Client: The target is an AA1-like domain-containing protein from Eurotiales.

Target sequence: MQFTNTAALACALFSSIGLAAPRESAWGSVATVQLANDHSGANANVNIPVDGEKRSVQELWGHTAVAEHGLVFASSTQLTAFKQTTSCTFTKGDKVEATLNAQKTWASFGGVVDLCDAYIVCECDL

Starting minibinder sequence: GRLVVVEAPKDIDPTKIVRAFVTIHGADEFYDSLNPPGKGNRYYIFELDDKELEKAAKDDIVFVWATFEYREGEIKKAAPRIPVIVDLNQ

Predicted complex (target, then binder):
Amino acid sequence: MQFTNTAALACALFSSIGLAAPRESAWGSVATVQLANDHSGANANVNIPVDGEKRSVQELWGHTAVAEHGLVFASSTQLTAFKQTTSCTFTKGDKVEATLNAQKTWASFGGVVDLCDAYIVCECDL
Amino acid sequence: GRLVVVEAPKDIDPTKIVRAFVTIHGADEFYDSLNPPGKGNRYYIFELDDKELEKAAKDDIVFVWATFEYREGEIKKAAPRIPVIVDLNQ
Repeated sequence: MQFTNTAALACALFSSIGLAAPRESAWGSVATVQLANDHSGANANVNIPVDGEKRSVQELWGHTAVAEHGLVFASSTQLTAFKQTTSCTFTKGDKVEATLNAQKTWASFGGVVDLCDAYIVCECDL
Repeated sequence: GRLVVVEAPKDIDPTKIVRAFVTIHGADEFYDSLNPPGKGNRYYIFELDDKELEKAAKDDIVFVWATFEYREGEIKKAAPRIPVIVDLNQ
């Protein structure tokens, strides 16, 4: 087992001075993100790697209950399984449609929107 | 504002609940519970804005969705949303 040896070991006394436990990093984990169409009642969860890679909403949800004729419609989104430092952002062109994180785990799109040309990125926030 | 009371899902250990909030169907805001999570409470109280309720109402009925988030190890999870019907005439 690799220990914790380093310059930090020389500061072991520092660790007793108000050190808070570090938050677990979300990098490499999987976040579960829901799209919901609150008008139709449809919703679907998709697992998205927290790796900073841009992914197509149509590819992720296009075969789920929120898709109609290959078009993805949603009025809201939610993180339904996630680590504390997870951040997921929906974009359409240069516009941010919604951002989800541990402080805001649910967001409205402001009505039912077509997300076929949208992307999602999940990453570790700080 | 109007008080709404929702019971947490019975299959979730109430000491593991980390957050309870509600959303009004068709609205853009959410309301966290007034009482703190994680203390074993089975019932959660929410104060909803009267103007948002009136705006969302259809025939004096408002649909409200309750979400309970709970801890499962290092992962936080959300239970399926619970429908709550609010009758503005009550």

Consultant: All structures and binding changes here are computed rather than measured, reflecting how each variant's interface fares in prediction.

Client: What does R19S do to the binder?

Consultant: Predicted binding is weaker. R19, on the binder's second strand, hydrogen-bonds to target T105, while the much shorter serine keeps no consistent contact. Binder K76 gains a hydrogen bond to the backbone of target A102, apparently too little to compensate. The starting design remains the baseline.

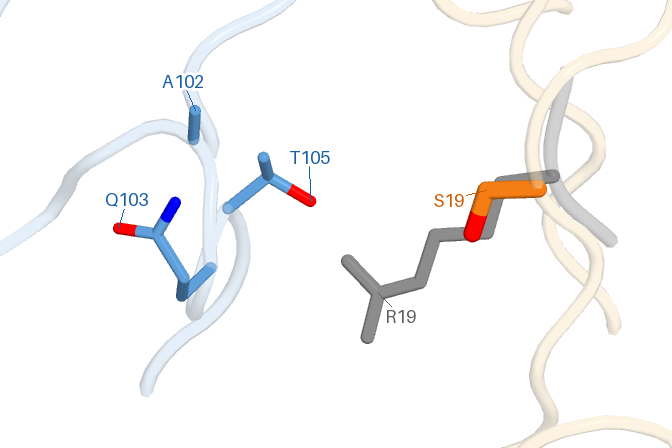
R19S is shown near target A102, Q103 and T105, with the old side chain gray, the new one orange and target residues blue. Throughout, dashed lines are the polar contacts of just the one model drawn; the text follows the consensus of the predictions, so the two can differ.

Client: How about E29T, in a binder loop?

Consultant: That design underperforms in silico. The glutamate only grazes target W106, and threonine makes no lasting contact. So small a difference does not really explain the result.

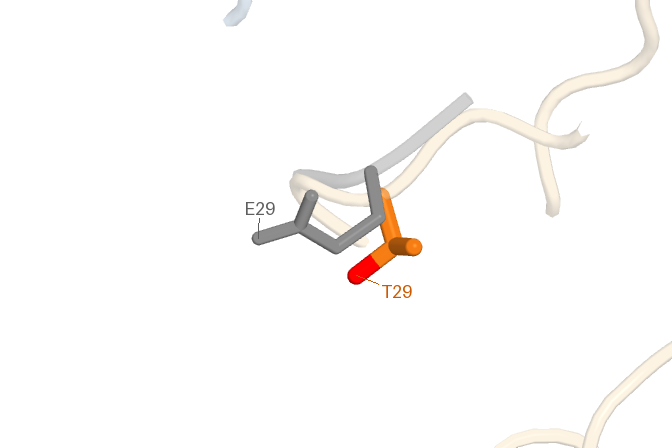
E29T is shown with no target residue close enough to be drawn.

Client: What happens with F21Q?

Consultant: Predicted binding is far weaker. F21, on the binder's second strand, rests its ring against target W106. With glutamine, the binder cannot be placed reliably on the target. A polar amide is probably a poor replacement for a broad, hydrophobic face against tryptophan.

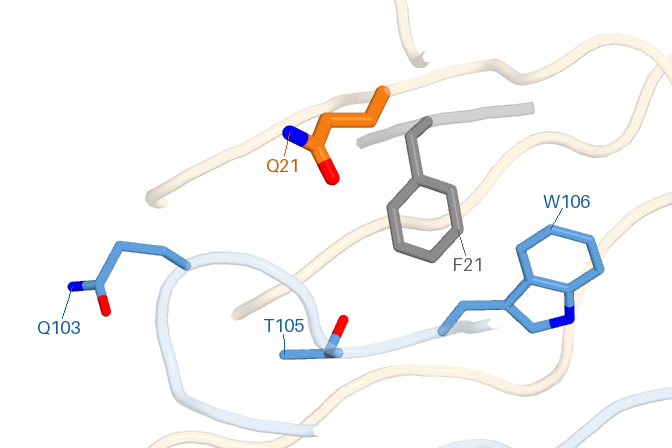
F21Q is shown with target Q103, T105 and W106.

Client: And F21M at the same position?

Consultant: It is predicted to diminish binding. Methionine loses the contact with target W106 and only brushes target Q78. It is hydrophobic but flexible, which suggests that the flat shape of phenylalanine matters too.

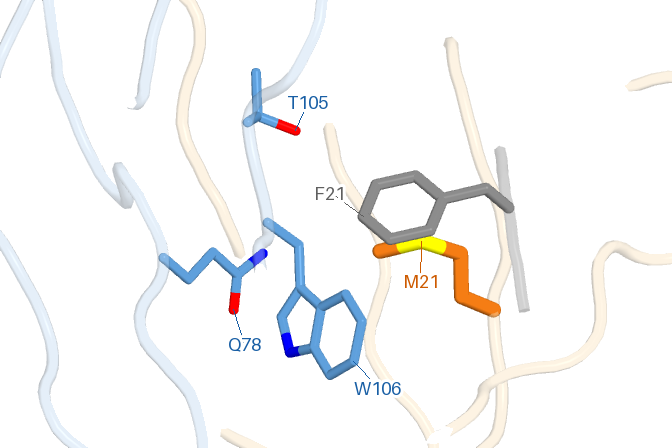
F21M is shown with target Q78, T105 and W106.

Client: How does I75E compare with the baseline?

Consultant: It underperforms in silico. I75, on the binder's fifth strand, lies across target A81, F82 and K83, and glutamate retains only F82. Binder D28 also loses its packing against target S108, though binder K76 gains a hydrogen bond to the target's A102 backbone. A branched, nonpolar side chain seems to cover this patch better than a charged one.

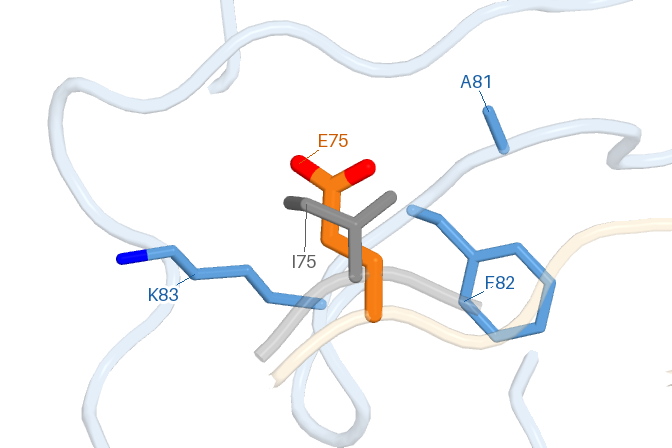
I75E is shown with target A81, F82 and K83.

Client: What about R19K?

Consultant: Predicted binding is weaker. Lysine keeps the positive charge but loses the hydrogen bond to target T105, making only glancing contact with target Q103. Taken with the serine result, this suggests that arginine's reach and multiple hydrogen-bond donors supply something charge alone does not.

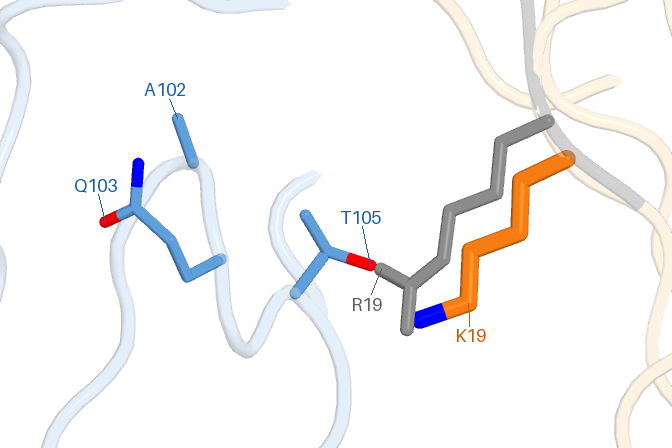
R19K is shown with target A102, Q103 and T105.

Client: How does the design with A78F fare?

Consultant: It underperforms by a wide margin in silico. A78, on the binder's fifth strand, sits against target T80, and their backbones share a hydrogen bond. With phenylalanine, no dependable binding arrangement emerges. The large ring may not fit where the two strands come together.

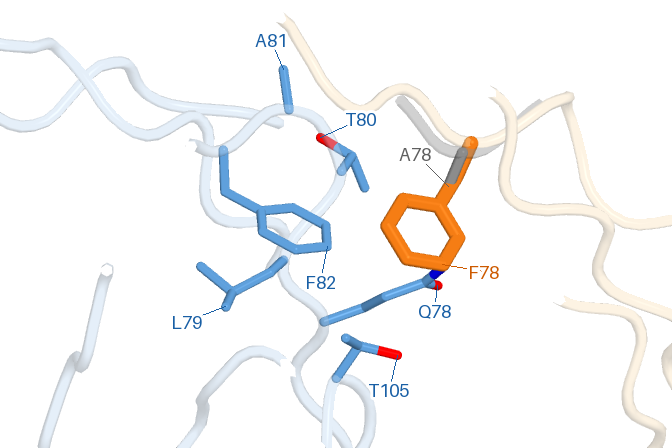
A78F is laid onto the earlier design's pose, with target Q78, L79, T80, A81, F82 and T105.

Client: And A78N?

Consultant: Predicted binding is much weaker here too. Where alanine pairs with target T80, asparagine leaves the binder's placement uncertain. Even this moderate increase in size may be too much, and a polar amide could be costly to bury.

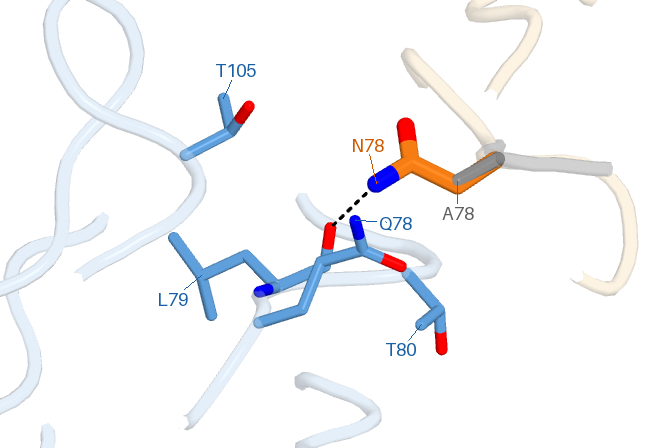
A78N is shown with target Q78, L79, T80 and T105.

Client: What is the effect of E74Y?

Consultant: It is predicted to diminish binding sharply. E74, in a binder loop, touches the like-charged target E24 but also forms a salt bridge with target K83. Tyrosine removes both interactions and only skims K83. Losing the salt bridge plausibly outweighs any relief from repulsion.

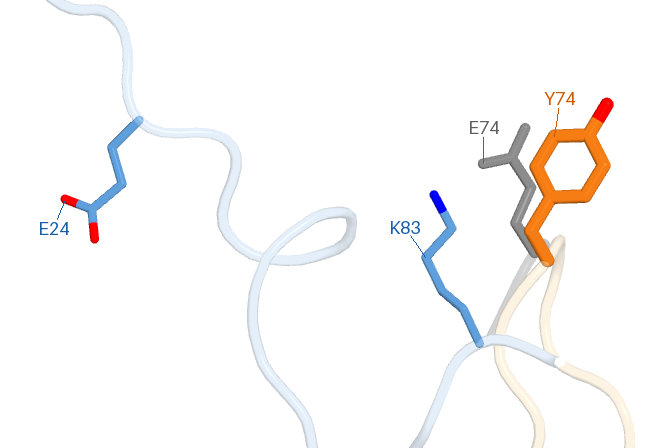
E74Y is shown with target E24 and K83.

Client: Back on the binder's second strand, what does F21R do?

Consultant: That design heavily underperforms in silico, so the starting sequence is still the baseline. Phenylalanine's contact with target W106 gives way to a complex too uncertain to interpret. Arginine can stack on tryptophan in other settings, but like glutamine and methionine it lacks the aromatic ring this site appears to prefer.

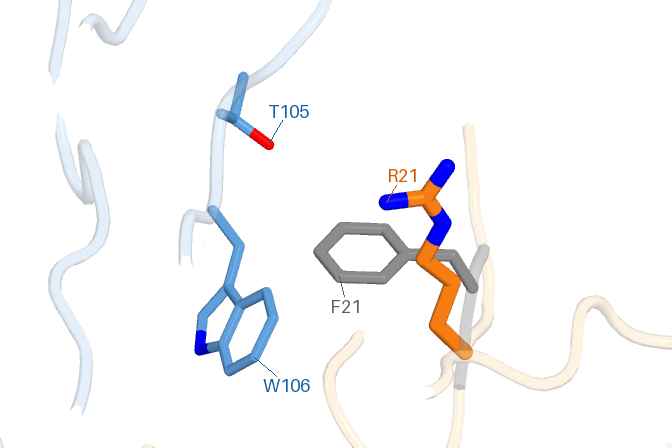
F21R is shown with target T105 and W106.

Client: What happens with D28T?

Consultant: Predicted binding is far stronger, and this design becomes the baseline. D28, in a binder loop, touches target S108 and hydrogen-bonds to it. Threonine keeps the packing without that bond, and binder H25 loses its hydrogen bond to the backbone of target D38. These contacts do not explain the gain, though a neutral side chain may be easier to withdraw from water than a charged one.

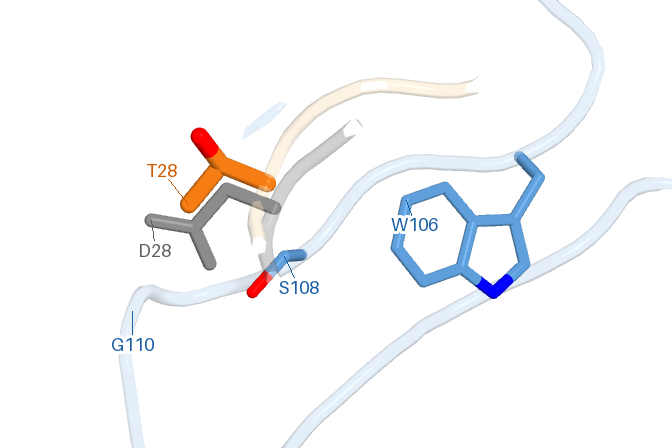
D28T is shown with target W106, S108 and G110.

Client: With that carried forward, how does H25P fare?

Consultant: It outperforms the baseline in silico and is kept. Histidine at this binder loop position contacts target D38, while proline meets both D38 and H39. Elsewhere, binder F30 settles against target W106, and binder W65 touches target G41 and hydrogen-bonds to the target's D38 backbone. Proline restricts the backbone, so it may shape the loop in a way that lets more of the binder engage.

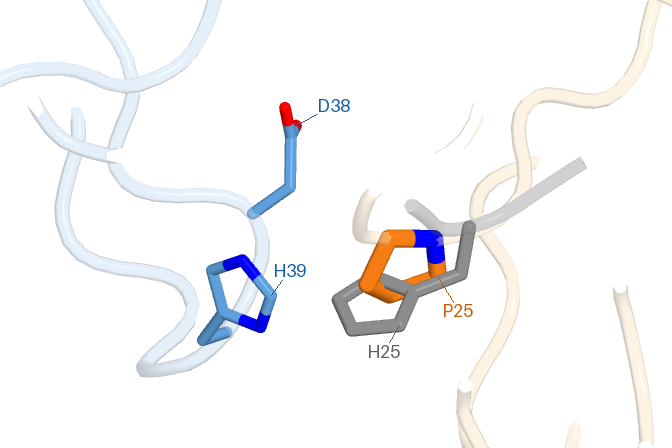
H25P is shown with target D38 and H39.

Client: What does A78L do on this baseline?

Consultant: It is predicted to diminish binding greatly, so alanine stays. Leucine preserves the packing and backbone hydrogen bond with target T80 and reaches target Q78, which also gains a hydrogen bond from binder T67. However, binder P25 loses target H39, and binder T28 loses target S108. The extra bulk may shift the binder at that loop's expense. Every replacement tried here is larger than alanine, consistent with limited room.

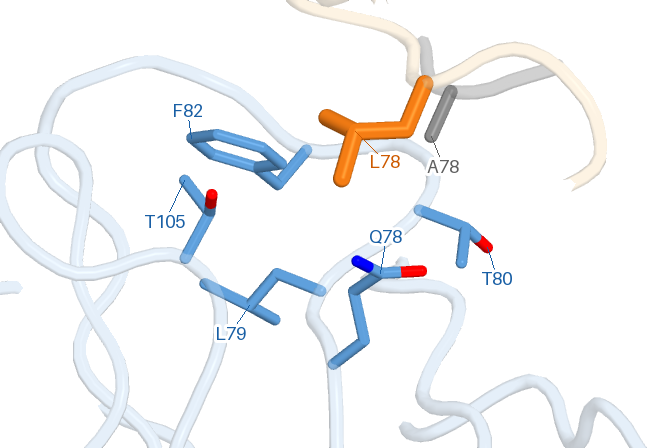
A78L is shown with target Q78, L79, T80, F82 and T105.

Client: How about K76I?

Consultant: This substitution is predicted to boost binding and joins the baseline. K76, on the binder's fifth strand, contacts target F82 and Q84, with a backbone hydrogen bond to F82 and another hydrogen bond to Q84. Isoleucine keeps both F82 interactions and gives up Q84. Its beta-branched shape favors strands and may steady the pairing, while its nonpolar surface should suit the phenylalanine.

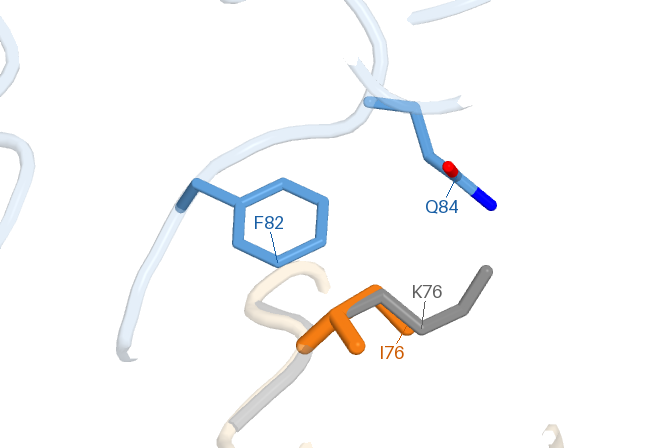
K76I is shown with target F82 and Q84.

Client: What if that position then changes by I76Y?

Consultant: Predicted binding is about the same, and the baseline keeps isoleucine. Tyrosine retains the backbone bond and packing with target F82 and also touches target Q84. Binder R19 gains a hydrogen bond to target T105, which the current baseline lacks, but binder I75 loses contact with target A81 and F82. The gains and losses may cancel.

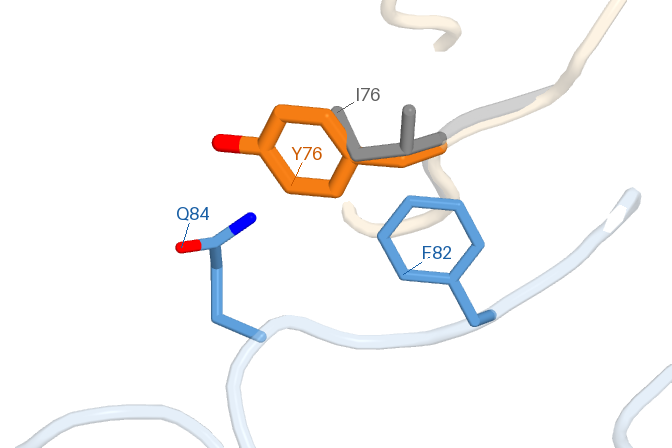
I76Y is shown with target F82 and Q84.

Client: And I76L?

Consultant: It roughly matches the baseline in silico and is not carried forward. Leucine holds the same interactions with target F82 and adds contact with target Q84, while binder I75 slips away from F82. Since leucine and tyrosine both do about as well as isoleucine, hydrophobic surface is a likelier reason than beta-branching for the advantage over lysine.

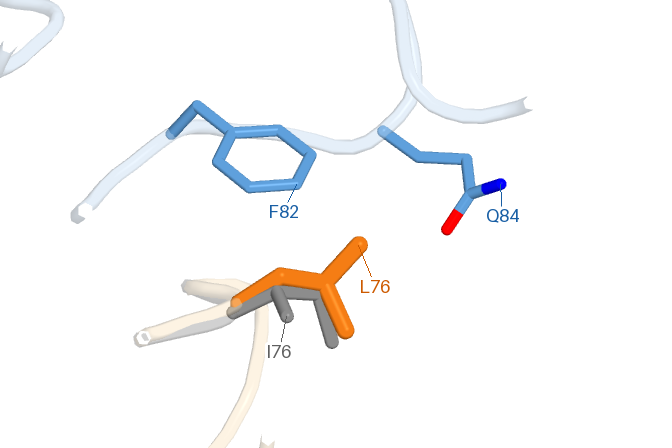
I76L is shown with target F82 and Q84.

Client: Which design ranks highest overall?

Consultant: The one carrying H25P+D28T+K76I. Its predicted binding is far stronger than the starting design's, and its interface is modelled with confidence.

Its sequence is: GRLVVVEAPKDIDPTKIVRAFVTIPGATEFYDSLNPPGKGNRYYIFELDDKELEKAAKDDIVFVWATFEYREGEIIKAAPRIPVIVDLNQ

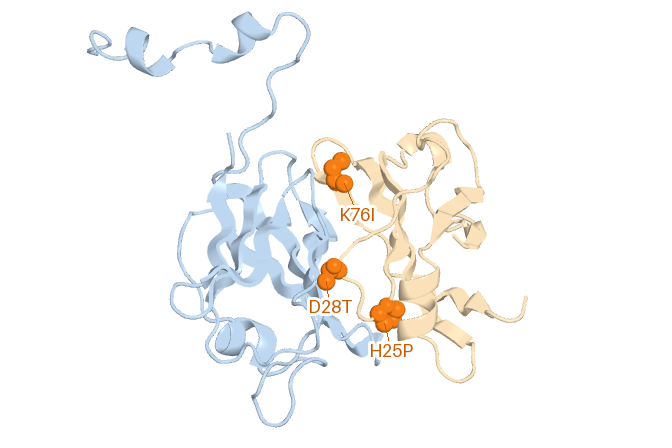
The whole final complex is shown with the target pale blue, the binder pale orange and the side chains changed by H25P+D28T+K76I as orange spheres.

Client: So what does this target want from a binder?

Consultant: The predictions favor a binder strand that pairs its backbone with target T80 and F82. Along it, they prefer a small alanine at position 78, isoleucine at 75 to cover target A81 through K83, and a hydrophobic side chain at 76, where isoleucine, leucine and tyrosine serve about equally.

They also favor nonpolar contact around target W106, with the ring of binder F21 supported by binder T23 and F30. In the binder's loop, neutral threonine at 28 suits target S108, and proline at 25 suits target D38 and H39. Polar contacts complete the modelled interface: binder R19 bonds to the target's Q103 backbone, binder E69 to target T105, and binder W65 and R81 to target D38.

On the binder, the predictions argue against added bulk at 78, removing the ring at 21, shortening R19, or placing the tested charged residues at 28, 75 or 76. They also favor glutamate over threonine at 29, for unclear reasons, and over tyrosine at 74, although its salt bridge to target K83 is absent from the final complex.